Interface mutations in an antibody Fv designed against a Terapinvirus DUF7213 protein

The target is the DUF7213 domain-containing protein from Terapinvirus: MSSLEEREKAAYEKLHEVVTELTAIRDEMYPLDSSDEAEVPTCWVLCVGYESMPNGQHPGLDGSVTIFPRDGRQPGWKTSGLLGECLSHMEGERE

The starting Fv, numbered sequentially along each of VH and VL, is: VH: QVQLVQSGAEVKKPGASVKVSCKAFGYTSTFSVTHWVRQAPGQGLEWVGWIFFAFGWTNYAQKFQGRVTMTRDTSISTAYMELSRLRSDDTAVYYCARPPGFFTSRIIWGQGTMVTVSS VL: DIQMTQSPSSVSASVGDRVTIACRASESVIYDLNWYQQRPGKAPQLLIYATSIRASGVPSRFSGSGSGTDFTLTINSLQPEDFATYYCQQELDDPSTFGGGTKLEIK

All structures and effects on binding described here are computed predictions, not measurements.

The first variant carries VH Pro99Gln, in CDR-H3, and its predicted affinity for the target is maintained. Proline has no consistent contact here, whereas glutamine lies against target Trp77. Other contacts are exchanged: VL Glu27 gains a salt bridge to target Arg73, for example, while VH Ser29 loses its hydrogen bond to target Glu85. Gains and losses may cancel, and the starting design remains the template, the best design so far on which each variant is built.

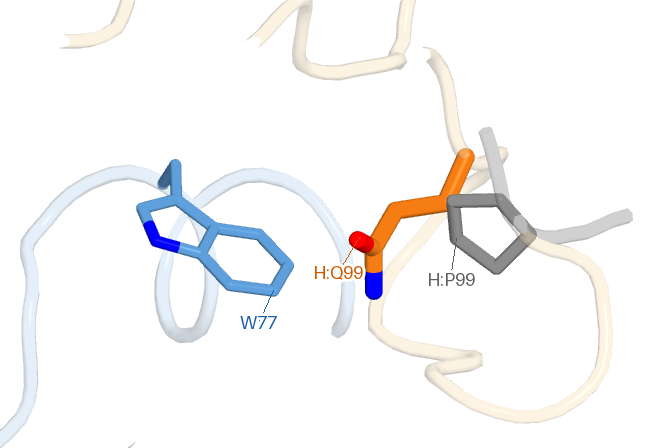
VH Pro99Gln beside target Trp77, with the old side chain in gray, the new one in orange and the target in blue. Dashes in these pictures mark polar contacts in a single prediction; the text counts only contacts that most of the models share.

Carrying VH His35Thr, in CDR-H1, the binder is essentially unchanged in predicted binding. Histidine only grazes target Trp77, so little is presumably given up when the shorter threonine falls out of reach. A salt bridge appears between VH Arg106 and target Glu37 without evident benefit, and the mutation is not kept.

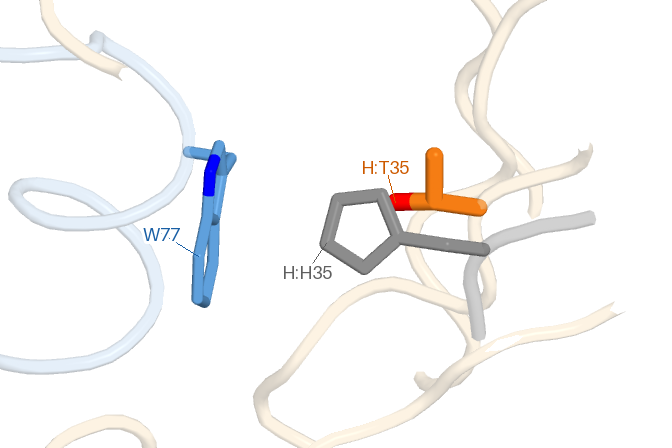
VH His35Thr, shown with target Trp77.

With VH Phe52Ile, in CDR-H2, binding is expected to decrease relative to the template. The phenyl ring rests on target Ser80 and Gly81, where the lack of a glycine side chain exposes the helix backbone. Isoleucine touches target Trp77 instead, and VH Phe31 also loses contact with target Gly81. Uncovering this patch may account for the decrease in this template, which retains phenylalanine.

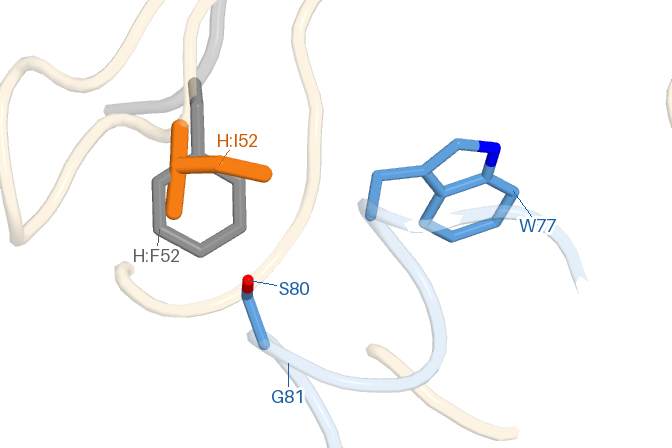
VH Phe52Ile, shown with target Trp77, Ser80 and Gly81.

If VH Trp50Ala is made in CDR-H2, the binder is predicted to bind worse. The original tryptophan packs against target Trp77, offering a broad aromatic surface that a methyl group cannot replace. The variant cannot be placed reliably on the target, so the loss of this packing is a likely explanation only. Tryptophan stays.

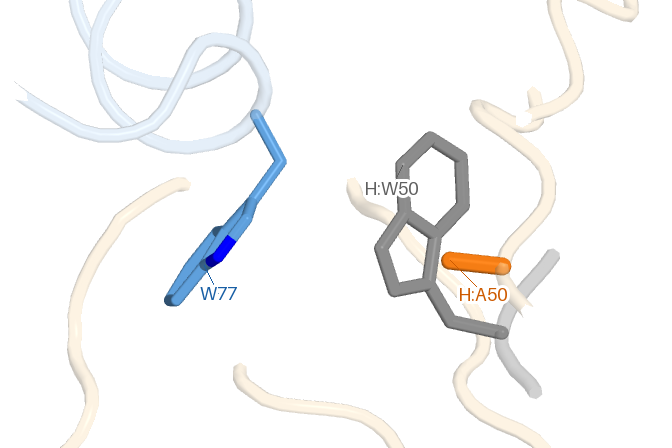
The site of VH Trp50Ala beside target Trp77.

VH Val33Tyr, in CDR-H1, is predicted to leave the binder holding the target far less tightly. Valine also contacts target Trp77, and a much larger phenol ring may crowd the space that this tryptophan occupies. No dependable bound arrangement emerges to confirm this, and the mutation is discarded.

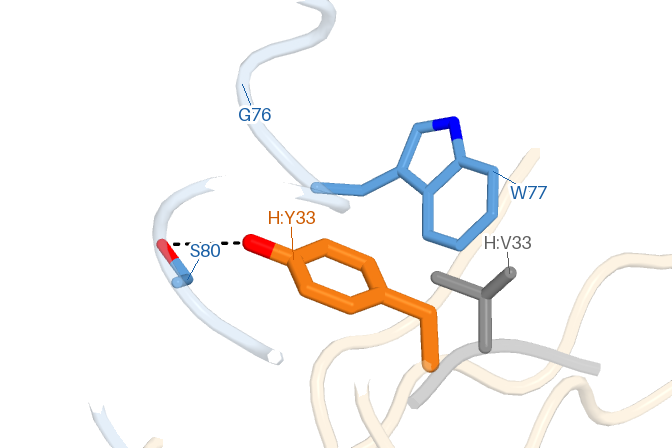
The site of VH Val33Tyr, with target Gly76, Trp77 and Ser80.

The next variant carries VL Leu92Tyr, in CDR-L3, and its predicted affinity is improved. Leucine touches only target Arg73. Tyrosine lies along Arg70, Asp71 and Arg73 of the same target loop, hydrogen bonding to Asp71 through its side chain and to Arg70 through its backbone. A ring with a polar tip plausibly suits this charged loop, since it can both pack against arginines and donate a hydrogen bond to a carboxylate.

The binder also shifts on the target. VL Tyr31 trades its hydrogen bond to target Asp71 for one to the backbone of target Pro41, VL Glu27 pairs with target Arg73, and VL Glu91 loses its salt bridge to target Lys78. Some of the gain may therefore come from the new arrangement. This variant becomes the template.

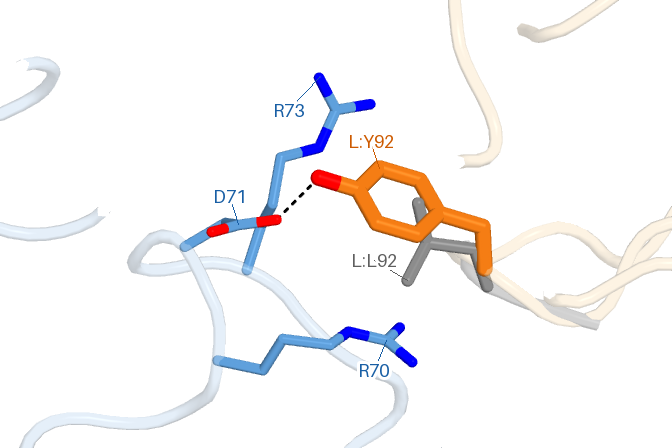
VL Leu92Tyr with target Arg70, Asp71 and Arg73, the previous binder superposed on the new pose.

Carrying VH Phe52Tyr, the binder is comparable to the new template in predicted binding. Phenylalanine now contacts target Trp77 as well as Ser80 and Gly81. Tyrosine preserves the packing on the first two and forms hydrogen bonds to target Ser80 and the backbone of Gly81. These may only repay the cost of removing water from the hydroxyl, and phenylalanine is retained.

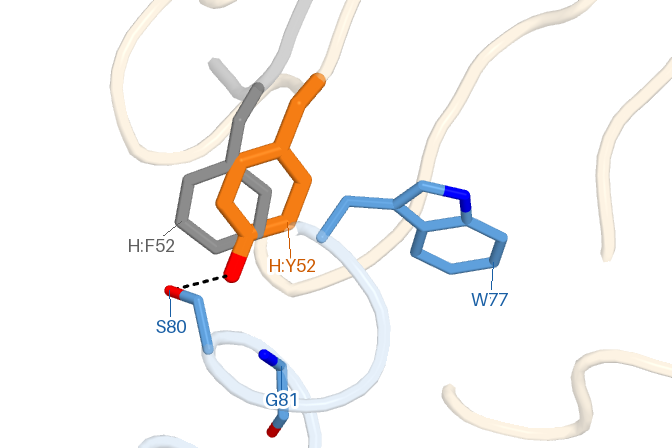
VH Phe52Tyr beside target Trp77, Ser80 and Gly81.

Once VL Tyr92Phe is introduced, binding is expected to fall below that of the template. The mutation removes only the hydroxyl, yet the residue loses its hydrogen bonds and packing with target Arg70 and Asp71, keeping just the Arg73 contact that leucine had. The salt bridge from VL Asp32 to target Lys78 also disappears. This suggests that the hydroxyl holds the ring against the loop and that an aromatic ring alone is insufficient. Tyrosine stays.

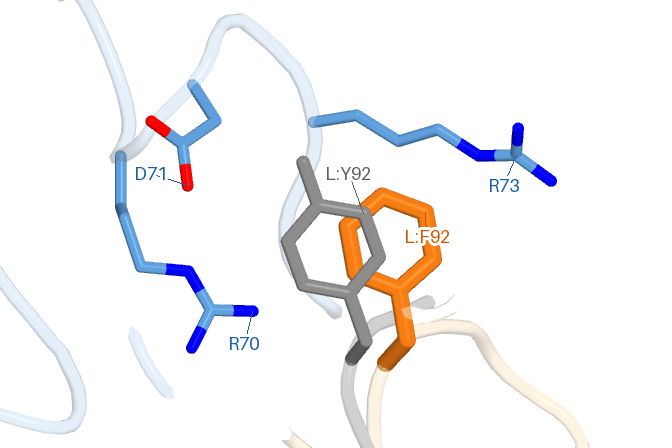
VL Tyr92Phe beside target Arg70, Asp71 and Arg73.

If VH Val33Ala is made, the binder is predicted to bind better. Alanine still touches target Trp77 despite its smaller size. Around it, VH Pro99 comes into contact with that tryptophan, while VH Phe102 releases target Trp77 and Lys78. Taken with the earlier tyrosine result, this suggests that less bulk at VH position 33 lets the target's indole ring settle more comfortably among the VH loops. Alanine joins VL Tyr92 in the template.

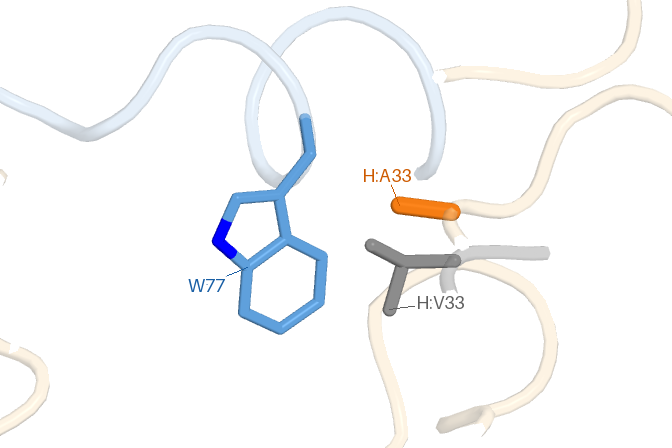
VH Val33Ala, shown with target Trp77.

VH Phe52His is expected to leave the binder holding the target about as tightly. The packing of phenylalanine on target Trp77, Ser80 and Gly81 gives way to a hydrogen bond from histidine to Ser80. A polar contact can apparently stand in for nonpolar packing here, but it brings no advantage and is not adopted.

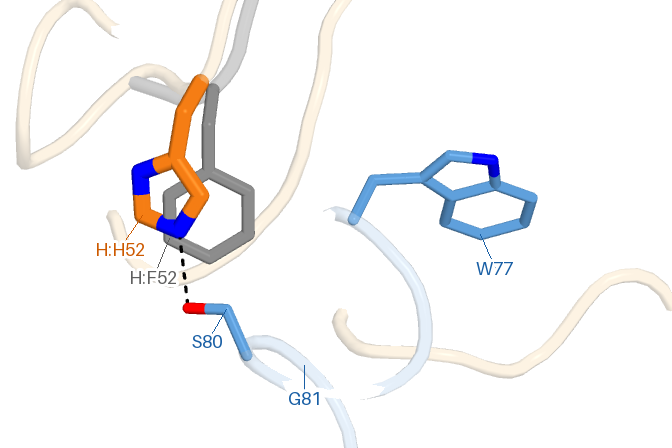
VH Phe52His, shown with target Trp77, Ser80 and Gly81.

For VH Ala33Tyr, predicted affinity is worsened. Tyrosine still contacts target Trp77, but the changes that accompanied alanine are reversed: VH Pro99 leaves the tryptophan, and VH Phe102 returns to target Trp77 and Lys78. Further away, VL Ile53 loses target Val40, and VL Glu91 loses its backbone hydrogen bond to target Lys78. Bulk at this position again appears to disturb the fit, and alanine is kept.

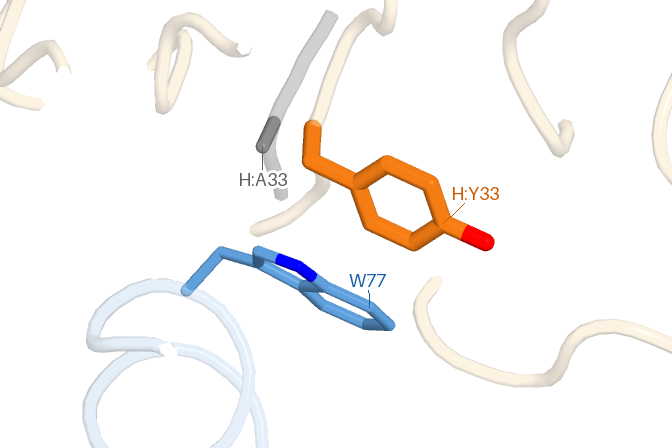
VH Ala33Tyr beside target Trp77.

Carrying VH Phe52Val, the binder shows little change in modelled binding. Valine keeps the contacts with target Trp77 and Ser80 but does not reach Gly81. In possible compensation, the backbone of VH Phe31 hydrogen bonds to target Ser80 and VH Trp57 meets target Gly76. The similar isoleucine was unfavorable in the starting design, so tolerance here may depend on the template, although the contacts do not settle the matter. Valine is not carried forward.

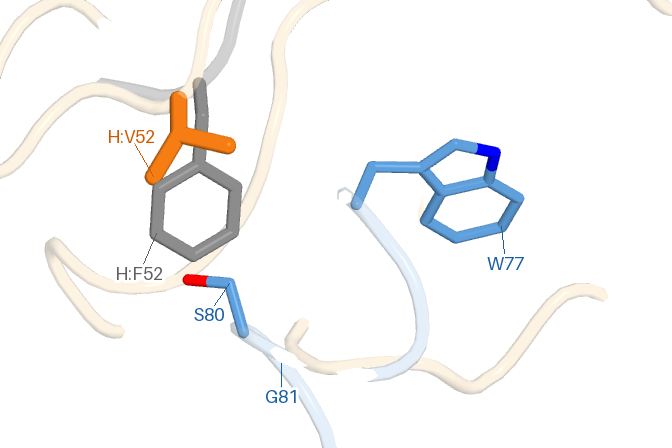
VH Phe52Val beside target Trp77, Ser80 and Gly81.

With VL Asp93Thr, in CDR-L3, binding is expected to increase relative to the template. Aspartate lies against target Arg73 and forms a salt bridge with it. Threonine keeps the packing and replaces the salt bridge with a hydrogen bond to the backbone of the same arginine. A main-chain bond may locate the target loop more precisely than a charge pair with a flexible side chain, and a neutral residue generally costs less to shield from water. The mutation enters the template.

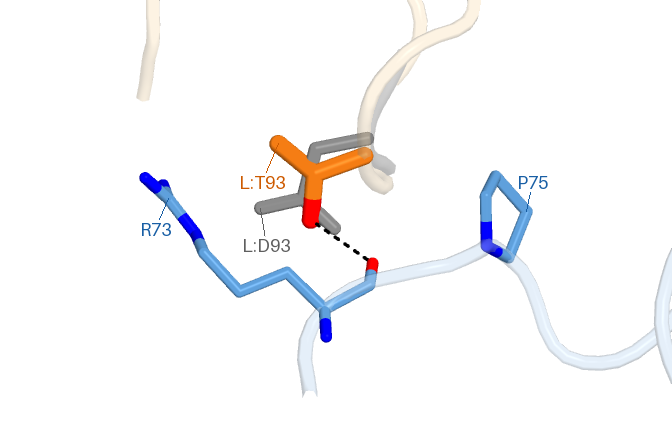
VL Asp93Thr, shown with target Arg73 and Pro75.

If VH Pro99Gln is made on this template, the binder is predicted to bind about equally well. Proline now touches target Trp77 itself, so glutamine merely preserves that contact. VH Phe102 loses target Gly81, and VL Glu91 loses its packing and salt bridge with target Lys78; the contacts do not explain why this costs so little. Proline is retained.

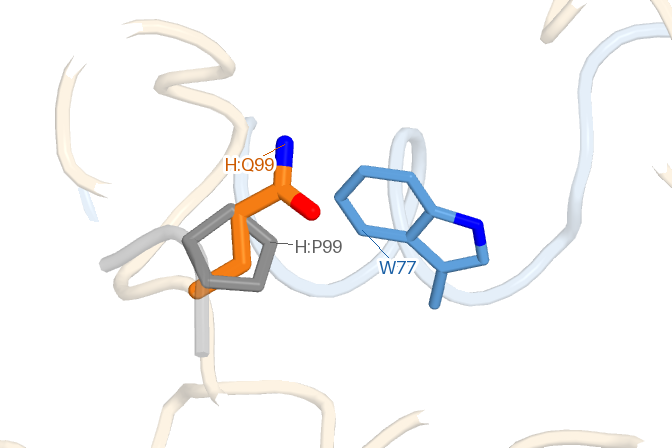
VH Pro99Gln, shown with target Trp77.

VL Ala50Val, in CDR-L2, is predicted to leave the binder holding the target less tightly. Alanine only brushes the target loop residues Val40 and Thr42, whereas valine packs against both. At the same time, VH Phe102 loses its packing on target Gly81, and VL Glu91 its packing on target Lys78. Those losses were tolerated in the preceding variant, so the cause is uncertain, although the branched side chain may crowd the loop. Alanine stays.

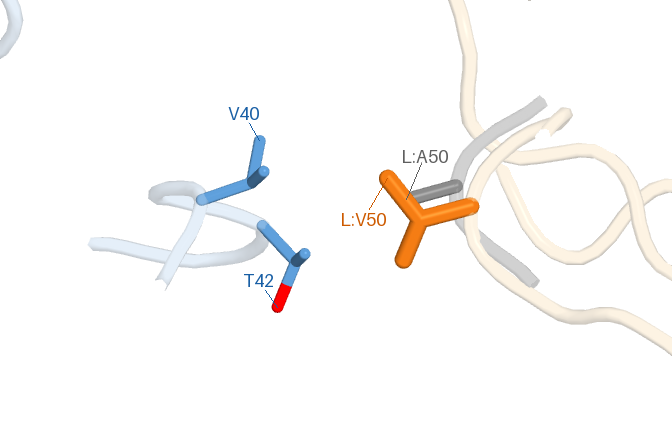
VL Ala50Val beside target Val40 and Thr42.

For VH Phe52Gln, predicted affinity is maintained. Of the ring's contacts with target Trp77, Ser80 and Gly81, glutamine keeps only Ser80, and VL Glu91 exchanges its packing and salt bridge with target Lys78 for contact with target Trp77. Full coverage by an aromatic ring thus seems dispensable in this template, which is left as it is.

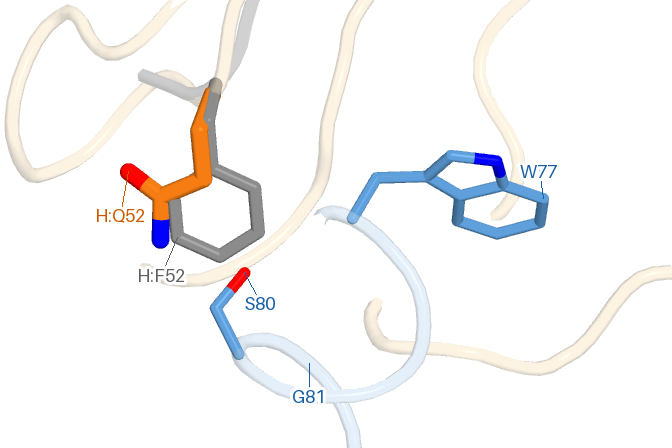
VH Phe52Gln, shown with target Trp77, Ser80 and Gly81.

Carrying VH Trp57Phe, in CDR-H2, the binder stays about level with the template in computed binding. Tryptophan makes only marginal contact with target Ser80, and the smaller phenylalanine makes none that persists. The position appears peripheral, and the mutation is not kept.

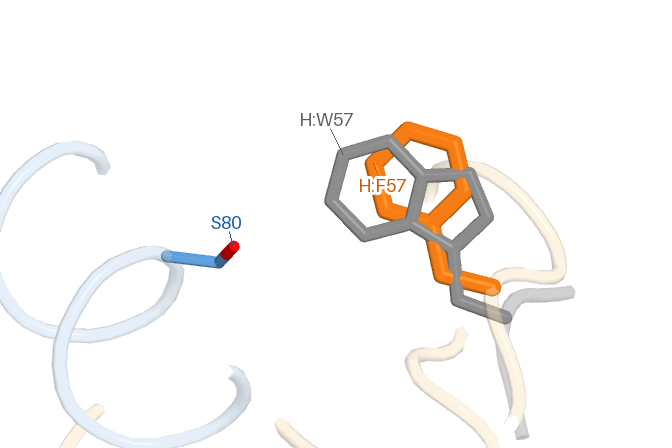
VH Trp57Phe beside target Ser80.

The best design overall combines VH Val33Ala, VL Leu92Tyr and VL Asp93Thr. It is predicted to bind far better than the starting design, although its interface is modelled with only moderate confidence. Its sequence is: VH: QVQLVQSGAEVKKPGASVKVSCKAFGYTSTFSATHWVRQAPGQGLEWVGWIFFAFGWTNYAQKFQGRVTMTRDTSISTAYMELSRLRSDDTAVYYCARPPGFFTSRIIWGQGTMVTVSS VL: DIQMTQSPSSVSASVGDRVTIACRASESVIYDLNWYQQRPGKAPQLLIYATSIRASGVPSRFSGSGSGTDFTLTINSLQPEDFATYYCQQEYTDPSTFGGGTKLEIK

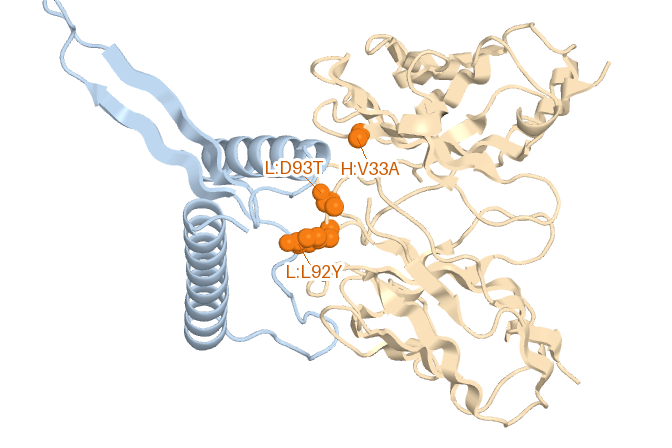
The whole final complex, with the target in pale blue, the binder in pale orange and the side chains that differ from the start as orange spheres.

On the helical part of the target, the predictions favor a binder that surrounds Trp77 while leaving it room. VH Ala33, His35, Trp50, Phe52 and Pro99 line this site, with the clearest preferences being for a small side chain at VH position 33 and the large tryptophan at VH position 50. VH position 52 accepts aromatic, polar and smaller side chains in the later templates, and the changes tried at VH positions 35, 57 and 99 make little difference. VH Phe31, Phe102 and Phe103 cover the neighboring surface around target Gly81, Leu82, Gly84 and Glu85, though no variant tests them.

Along the target loop from Arg70 to Arg73, the predictions favor neutral side chains that both pack and hydrogen bond, namely tyrosine at VL position 92 and threonine at VL position 93. Around them, the untested acidic residues VL Glu27, Asp32 and Glu91 form salt bridges with the target's basic Arg73, Arg70 and Lys78. The predictions argue against tyrosine at VH position 33, truncation of VH Trp50, removal of the VL Tyr92 hydroxyl, enlargement of VL Ala50 to valine and, at least in the starting design, isoleucine at VH position 52.